The starting design was a 125-residue nanobody directed at the sulfur carrier subunit of molybdopterin synthase from leotiomyceta.

Target sequence: MTPKPPAGHFNILYFASAGSYTSKNVEAFPAPLPLRKLFAMLEERYNGIRKSVLDHSLVTINLNYVDVPADNAEAGPDEVMIQEGDEVAIIPPVSSG

Starting nanobody: EVQLVESGGGLVQPGGSLRLSCAASGFTFEYYYLYWVRQAPGKGLEWVSEINSFTGTTKYPQSVRGRFTISRDNAKNTLYLQMNSLRPEDTAVYYCAKLEPYGYSDGGYTLPLVRGQGTLVTVSS

Modelled complex:
Amino acid sequence: MTPKPPAGHFNILYFASAGSYTSKNVEAFPAPLPLRKLFAMLEERYNGIRKSVLDHSLVTINLNYVDVPADNAEAGPDEVMIQEGDEVAIIPPVSSG
Amino acid sequence: EVQLVESGGGLVQPGGSLRLSCAASGFTFEYYYLYWVRQAPGKGLEWVSEINSFTGTTKYPQSVRGRFTISRDNAKNTLYLQMNSLRPEDTAVYYCAKLEPYGYSDGGYTLPLVRGQGTLVTVSS
């Protein structure tokens, strides 16, 4: 059972190698956050996670797959925003390791 | 490393004004809630303002609402507190603070605020 994020926050769920890299199953971060900034924020917190995990991962928001823009993408009027109460999943490929 | 350095405190008469500054480094402002908190002599910590650094949305407790204004300059990594209509009960050490992300295994209802060393504000005749 995944708890609701605190007020003003969203959850990130870390699967497979994302959980290993962060040593966490769930973590809550302040909302809102533009999707284009997700990987940079995580890299700041978990050095090396982008190349080791995120670049190979599928990402969902509330069980819907999303395409994470490149780090240098410009903000646009239609950009995806992660909102308060959202659940973001980081889903690396399941490897035979 | 995360660093927060407060400045701008001092002695001021009741009804006066002060502007506090907080120079921050080691993290990106836009990812976090930021706070001013204070500690009066012999008392616990009291939050006095909150800002979501991305949206600029602010919150204040009733004790300071209408008198204190939090703001930030994301490009300069600087947080501000404008304090007007100061009262003797506002005397305290003021800290700027960053709220760390929640970990559910941390038991974290008393969430760690990373704060600086503080700046003393004394409101006295």

Numbering is sequential along each chain and follows no antibody scheme. CDR1 lay against a target helix, with Thr28, Glu30 and Tyr31 meeting the face formed by target Lys37, Met41 and Glu44, while binder Tyr33 reached target Gly8, His9 and Pro30. In CDR2, Asn52, Phe54 and Thr55 covered the target loop from Ala31 to Pro34. In CDR3, Glu100 paired with target Arg45, and Pro101, Tyr102 and Tyr104 followed the target strand from Val26 to Phe29.

All structures and effects described here were computed, and none was measured experimentally. Each step was compared with the parent sequence, meaning the best design up to that point.

## Step 1: CDR2 and CDR3

Phe54Tyr + Leu99Glu + Tyr102Ile was modeled first, and it appeared to enhance binding. Leu99 had only grazed target His9, whereas glutamate hydrogen-bonded to it. Tyr54 kept the packing of phenylalanine, and Ile102 kept the backbone bond to target Ala28 but packed less widely. The new hydrogen bond was a plausible source of the gain, though it was not isolated. All three substitutions were carried forward.

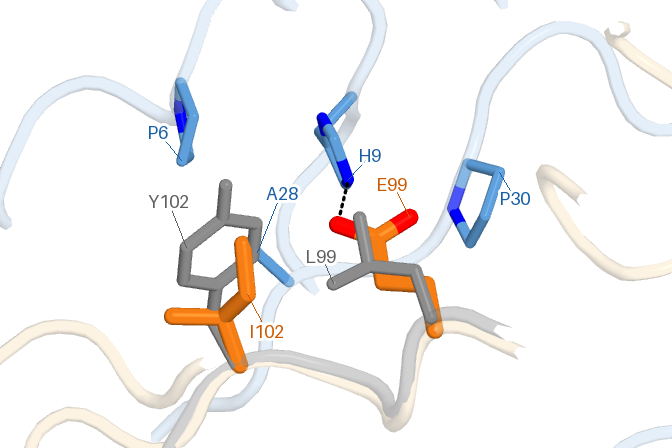
Tyr102Ile and Leu99Glu near target Pro6, His9, Ala28 and Pro30, with old side chains gray, new ones orange and target residues blue. Only one of the repeated predictions is pictured each time, with dashes for its possible hydrogen bonds; the description keeps to bonds found in a majority of the models.

## Step 2: Position 33

With Tyr33Phe, the binder was predicted to hold the target less firmly. The ring still rested on target Gly8, His9 and Pro30, but without its hydroxyl it could not bond to the Gly8 backbone, which probably explained the loss. The parent sequence stood.

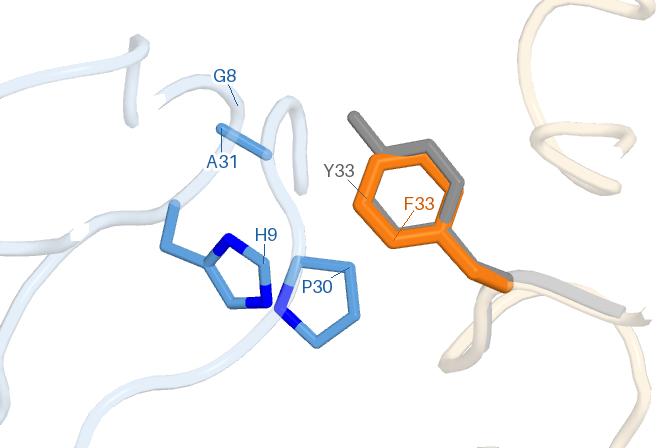
Tyr33Phe beside target Gly8, His9, Pro30 and Ala31.

## Step 3: Position 99

For Glu99Tyr, the prediction was a large impairment. The hydrogen bond to target His9 disappeared, and tyrosine found no stable partner. A compact carboxylate seemed to suit this histidine much better than a bulky ring, and Glu99 stayed.

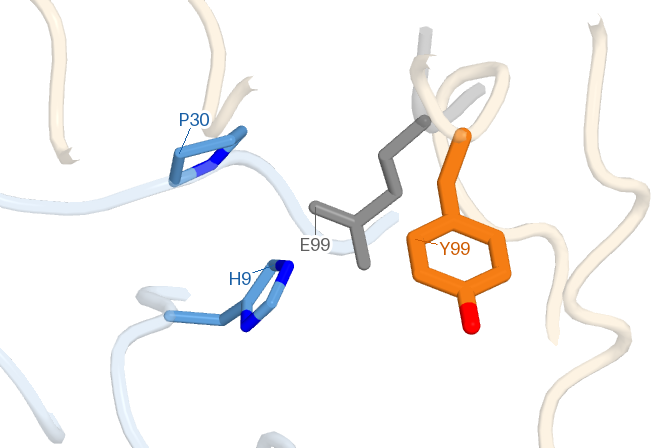
Glu99Tyr near target His9 and Pro30.

## Step 4: Position 28

Thr28Ile came next, and relative to the parent sequence, predicted binding deteriorated. The backbone bond to target Glu44 survived, but nonpolar packing replaced the hydroxyl's hydrogen bond. A carboxylate generally favors a donor, and a new bond to it from binder Tyr32 apparently did not compensate. Threonine was retained.

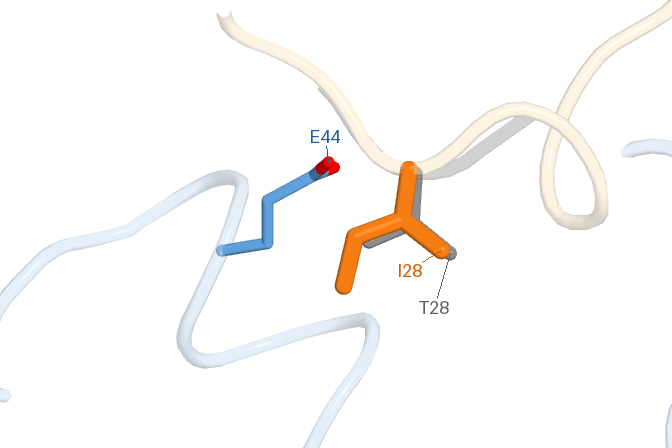
Thr28Ile beside target Glu44.

## Step 5: Position 55

When Thr55Tyr was modeled, it appeared to impair binding severely. Both residues touched target Pro32, but binder Asn52 lost its bond to the backbone of target Ala31, and binder Tyr33 lost its packing against target Gly8 and His9. The larger ring may have displaced these neighbors, and it was not kept.

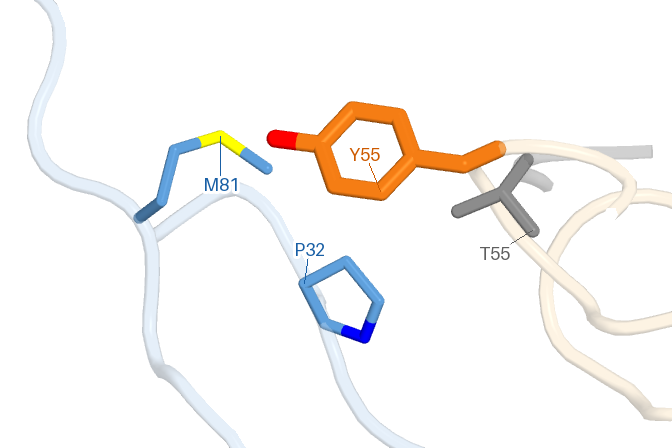
Thr55Tyr with target Pro32 and Met81.

## Step 6: CDR1 and CDR2

With Thr28Val + Tyr31Leu + Tyr54Trp, the modeled hold on the target was weaker. Val28 lacked the hydroxyl for target Glu44, Leu31 no longer reached target Leu33, Lys37 or Met41, and Trp54 shifted from target Pro32 and Met81 toward Leu33 and Lys37. The binder's Glu30 salt bridge and Tyr33 bond to target Gly8 also vanished. No single cause could be assigned, and the set was dropped.

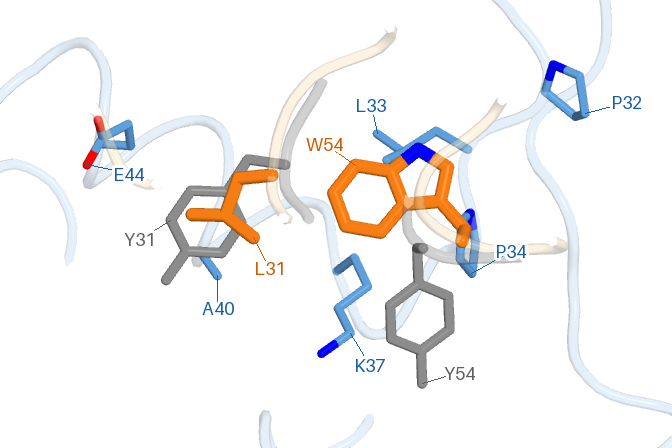
Tyr31Leu and Tyr54Trp near target Pro32, Leu33, Lys37 and Glu44, with the old binder laid onto the new pose.

## Step 7: Position 33

Tyr33Arg gave a severe computed impairment. Tyrosine had lain against target Gly8, His9 and Pro30, whereas the variant could not be placed reliably on the target. A flexible, charged chain was presumably a poor replacement for a flat ring there. The parent sequence was unchanged.

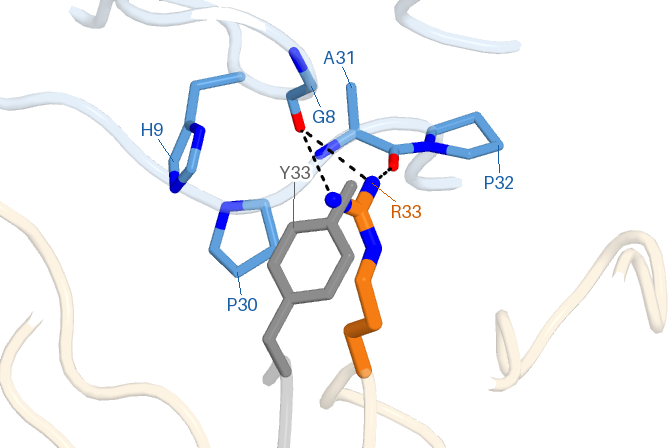
Tyr33Arg with target Gly8, His9 and Pro30 to Pro32.

## Step 8: All three loops

After Tyr32His + Asn52Pro + Tyr104Phe, predicted binding fell far below that of the parent sequence, which was retained. No dependable arrangement of the complex emerged. In the parent sequence, Asn52 had bonded to the backbone of target Ala31, and Tyr104 to target Asn11. Neither replacement offered a side-chain donor, and proline might have distorted CDR2, but these remained inferences.

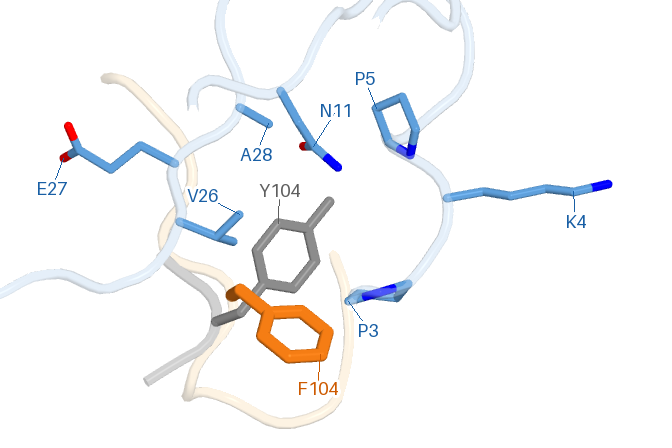
Tyr104Phe among target Pro3, Asn11, Val26 and their neighbors.

## Step 9: CDR3

The model of Pro101Thr + Tyr104His + Ser105Tyr suggested impaired binding. Thr101 gained a hydrogen bond to target Arg45 but left target Phe29. His104 gave up target Pro3 and Asn11 and only brushed Val26, while position 105 made no lasting contact before or after. Lost nonpolar packing may have outweighed the new bond, and nothing was carried forward.

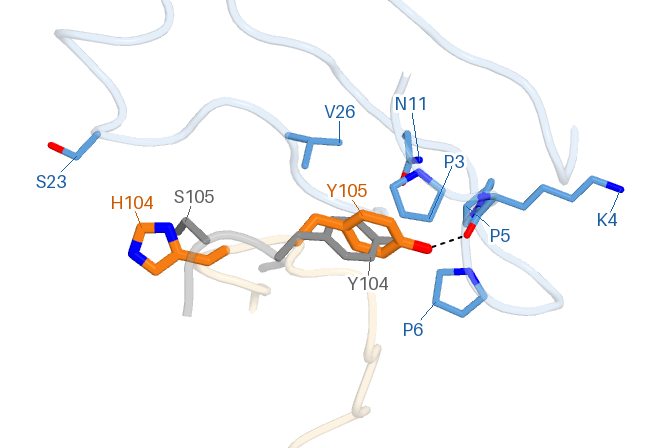
Tyr104His and Ser105Tyr near target Pro3, Asn11, Ser23 and Val26.

## Step 10: CDR1 and CDR3

With Tyr33Phe + Tyr104Leu + Pro112Asp, the binder was predicted to hold the target more firmly. Phe33 and Leu104 preserved their packing but lost hydrogen bonds to target Gly8 and Asn11, respectively, and position 112 had no steady partner either way. Elsewhere, binder Tyr109 settled against target Pro3 and Lys4 and bonded to the Pro3 backbone.

Because Tyr33Phe alone had been unfavorable, one or both CDR3 substitutions probably supplied the gain, perhaps by letting Tyr109 approach. This variant became the parent sequence.

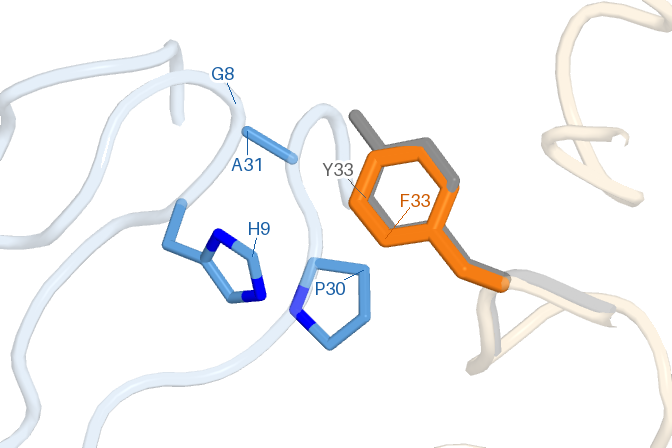
Tyr33Phe against target Gly8, His9, Pro30 and Ala31.

## Step 11: Position 101

For Pro101Leu, the expected effect was a large impairment. Proline had rested on target Phe29 and Arg45. Leucine instead took over the contact with target His9 and the backbone bond to target Ala28 from binder Ile102, and binder Lys98 came near the similarly charged Arg45. The rigid proline, which was kept, seemed to hold the loop in register.

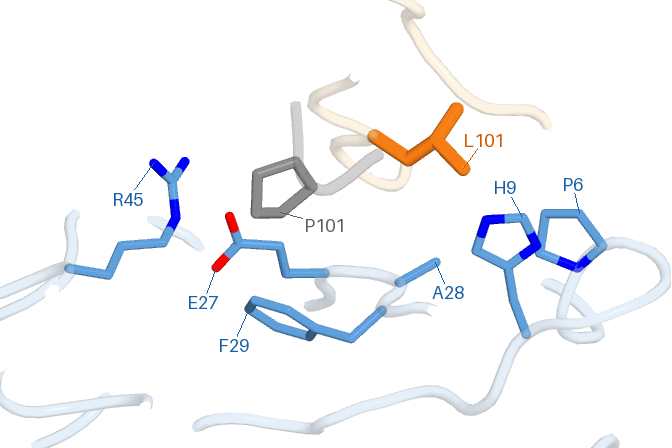
Pro101Leu with target His9, Ala28, Phe29 and Arg45.

## Step 12: All three loops

Tyr32Trp + Tyr54Asn + Pro101Asp followed, and computed binding deteriorated sharply. Asp101 formed salt bridges with target Lys24 and Arg45, but it sat near the negative target Glu27, and binder Glu100 lost its own bridge. Asn54 traded broad packing for a bond to the backbone of target Pro32. Although Trp32 gained contact with target Phe29 and Pro30, the new interactions apparently could not replace the old, and the set was discarded.

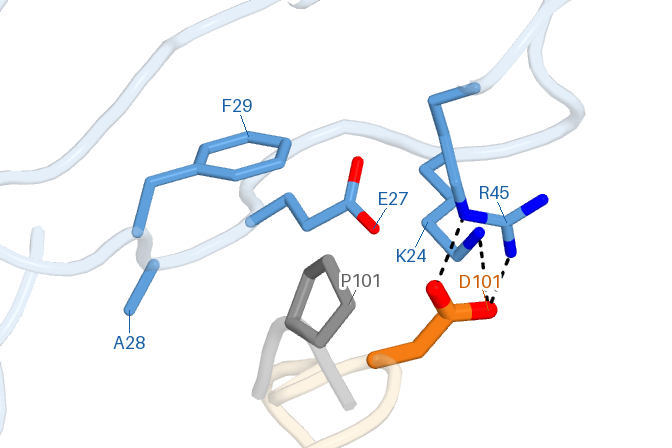
Pro101Asp among target Lys24, Glu27, Phe29 and Arg45.

## Step 13: CDR1 and CDR3

As modeled, Tyr31Phe + Glu100Lys + Tyr109Trp appeared to weaken binding. Phe31 kept the helix contacts, and Trp109 spread over more surface, bonding to the backbone of target Lys4 in place of tyrosine's bonds to target Pro3 and Asn11. Lys100 lost the salt bridge to target Arg45, making charge reversal a likely but unproven cause. The parent sequence stayed.

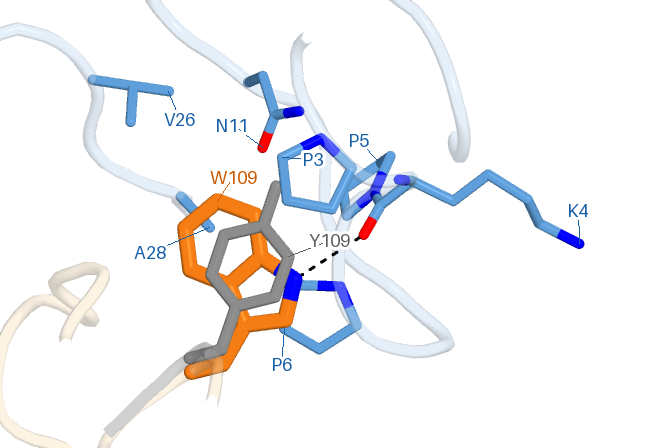
Tyr109Trp near target Pro3 to Pro6, Asn11, Val26 and Ala28.

## Step 14: CDR1 and CDR3

With Phe33Tyr + Leu104Val + Tyr109Phe, the predicted grip loosened. Tyr33 recovered its bond to target Gly8, and Val104 gained a backbone bond to target Val26 while losing Pro3. Phe109 still packed broadly but made neither hydrogen bond to target Pro3 or Asn11. The losses near the target's N-terminus may have dominated, and the variant was set aside.

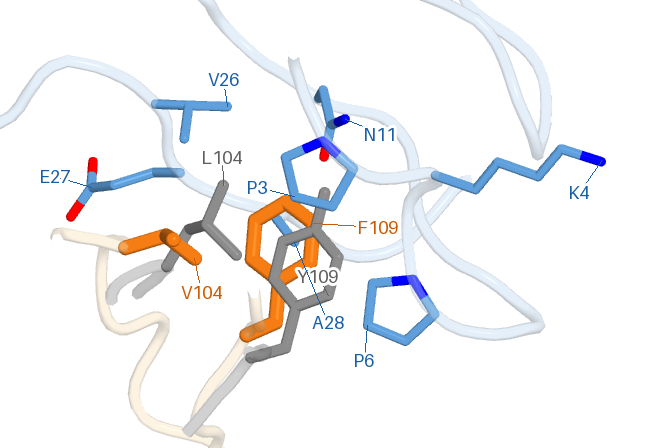
Tyr109Phe and Leu104Val with target Pro3, Lys4, Asn11 and Val26.

## Step 15: Position 102

For Ile102Tyr, the prediction was an improvement. The restored tyrosine kept the contacts with target Pro6 and His9 and the backbone bond to target Ala28, and added packing against Ala28. Binder Glu99 and Tyr109 also gained packing, so the ring probably filled this site better. It was carried forward, and the result suggested that step 1 had succeeded despite Tyr102Ile.

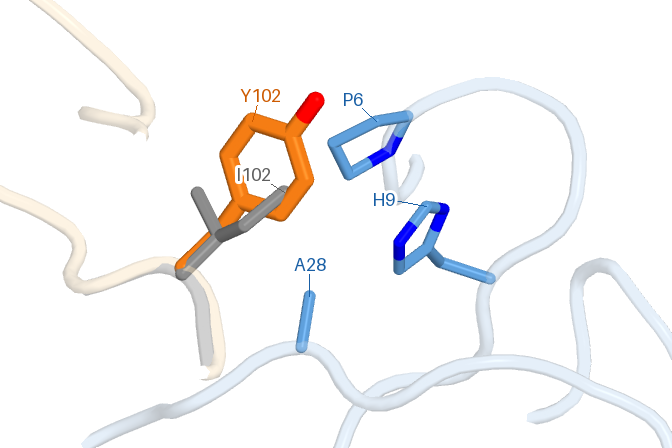
Ile102Tyr beside target Pro6, His9 and Ala28.

## Step 16: CDR1 and CDR3

After Tyr32Asn + Phe33Asp + Tyr102Val, expected binding dropped steeply, and the complex could not be modeled with confidence. Three rings had been removed together, two of them from around target His9. Loss of that packing was a reasonable guess at the cause. The parent sequence was kept.

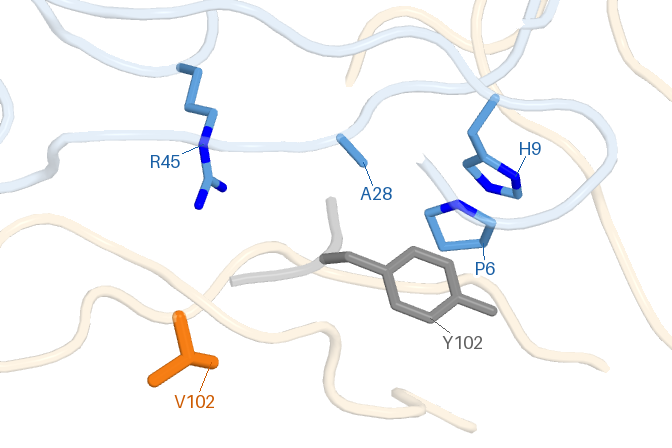
Tyr102Val near target Pro6, His9, Ala28 and Arg45, with the variant laid onto the earlier design's pose.

## Step 17: CDR1 and CDR3

Modeling Thr28Leu + Tyr32Phe + Glu99Arg pointed to greatly impaired binding, with no trustworthy placement from which to read contacts. Leucine removed the hydroxyl that had served target Glu44, and arginine reversed the charge facing target His9. Both echoed earlier losses, but their shares could not be separated. The variant was rejected.

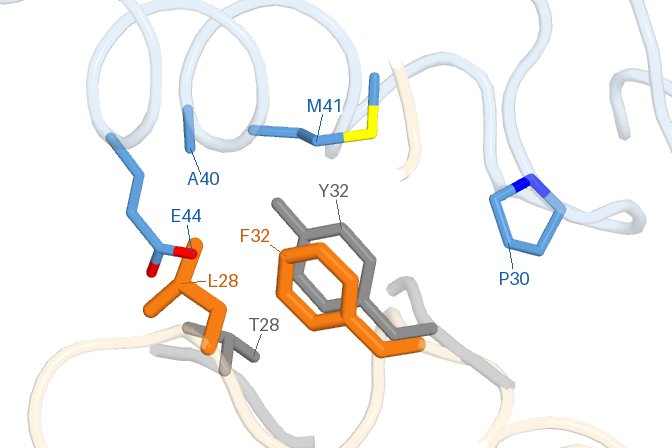
Thr28Leu and Tyr32Phe near target Pro30, Ala40, Met41 and Glu44, with the variant laid onto the earlier design's pose.

## Step 18: Position 30

With Glu30Ser, the binder was computed to hold the target less firmly. Glutamate had formed a salt bridge with target Lys37, whereas the short, neutral serine made no consistent contact. The missing charge pair probably accounted for the loss, and Glu30 remained.

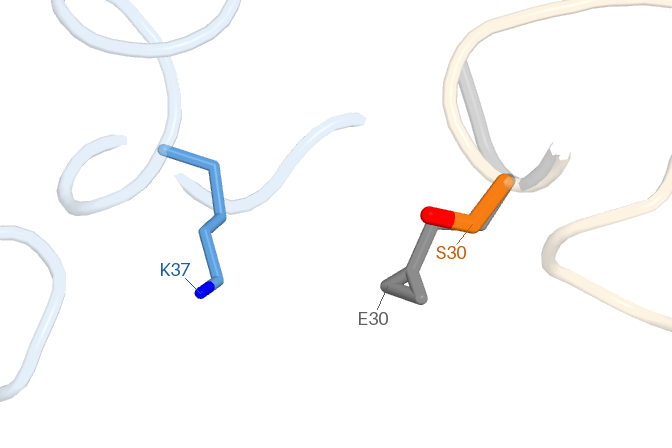
Glu30Ser beside target Lys37.

## What the predictions favored

The best design came from step 15 and was predicted to bind far better than the start. It carried Tyr33Phe + Phe54Tyr + Leu99Glu + Tyr104Leu + Pro112Asp.

Final nanobody: EVQLVESGGGLVQPGGSLRLSCAASGFTFEYYFLYWVRQAPGKGLEWVSEINSYTGTTKYPQSVRGRFTISRDNAKNTLYLQMNSLRPEDTAVYYCAKEEPYGLSDGGYTLDLVRGQGTLVTVSS

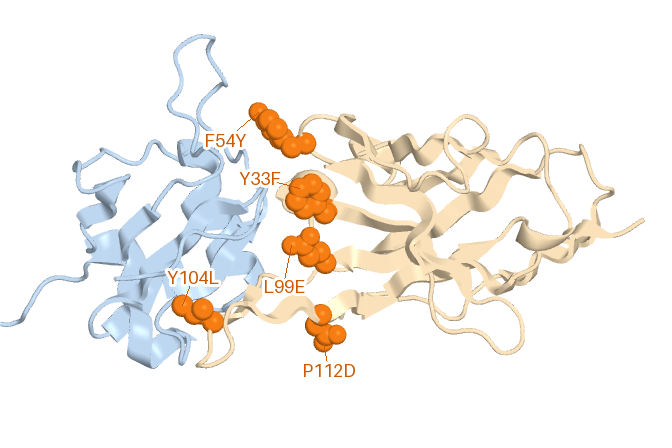
The final complex, with the target pale blue, the binder pale orange and side chains differing from the start as orange spheres.

The predictions favored aromatic packing supported by matched polar groups. Binder Tyr31 covered the target helix, and a ring at 54 covered target Pro32 and Pro34. A ring at 33 and tyrosine at 102 flanked target His9, with tyrosine preferred at 33 when compared alone. Binder Leu104 and Tyr109 engaged the target's proline-rich N-terminus, although their roles were never isolated. The favored polar groups were a hydroxyl at binder position 28 for target Glu44, and glutamates at 30, 99 and probably 100 for target Lys37, His9 and Arg45, respectively.

The predictions argued against removing these polar partners, reversing their charges or placing a charge at 33. They also favored keeping the small Thr55 and the rigid Pro101, where bulkier replacements still touched the target but cost neighboring binder residues their contacts.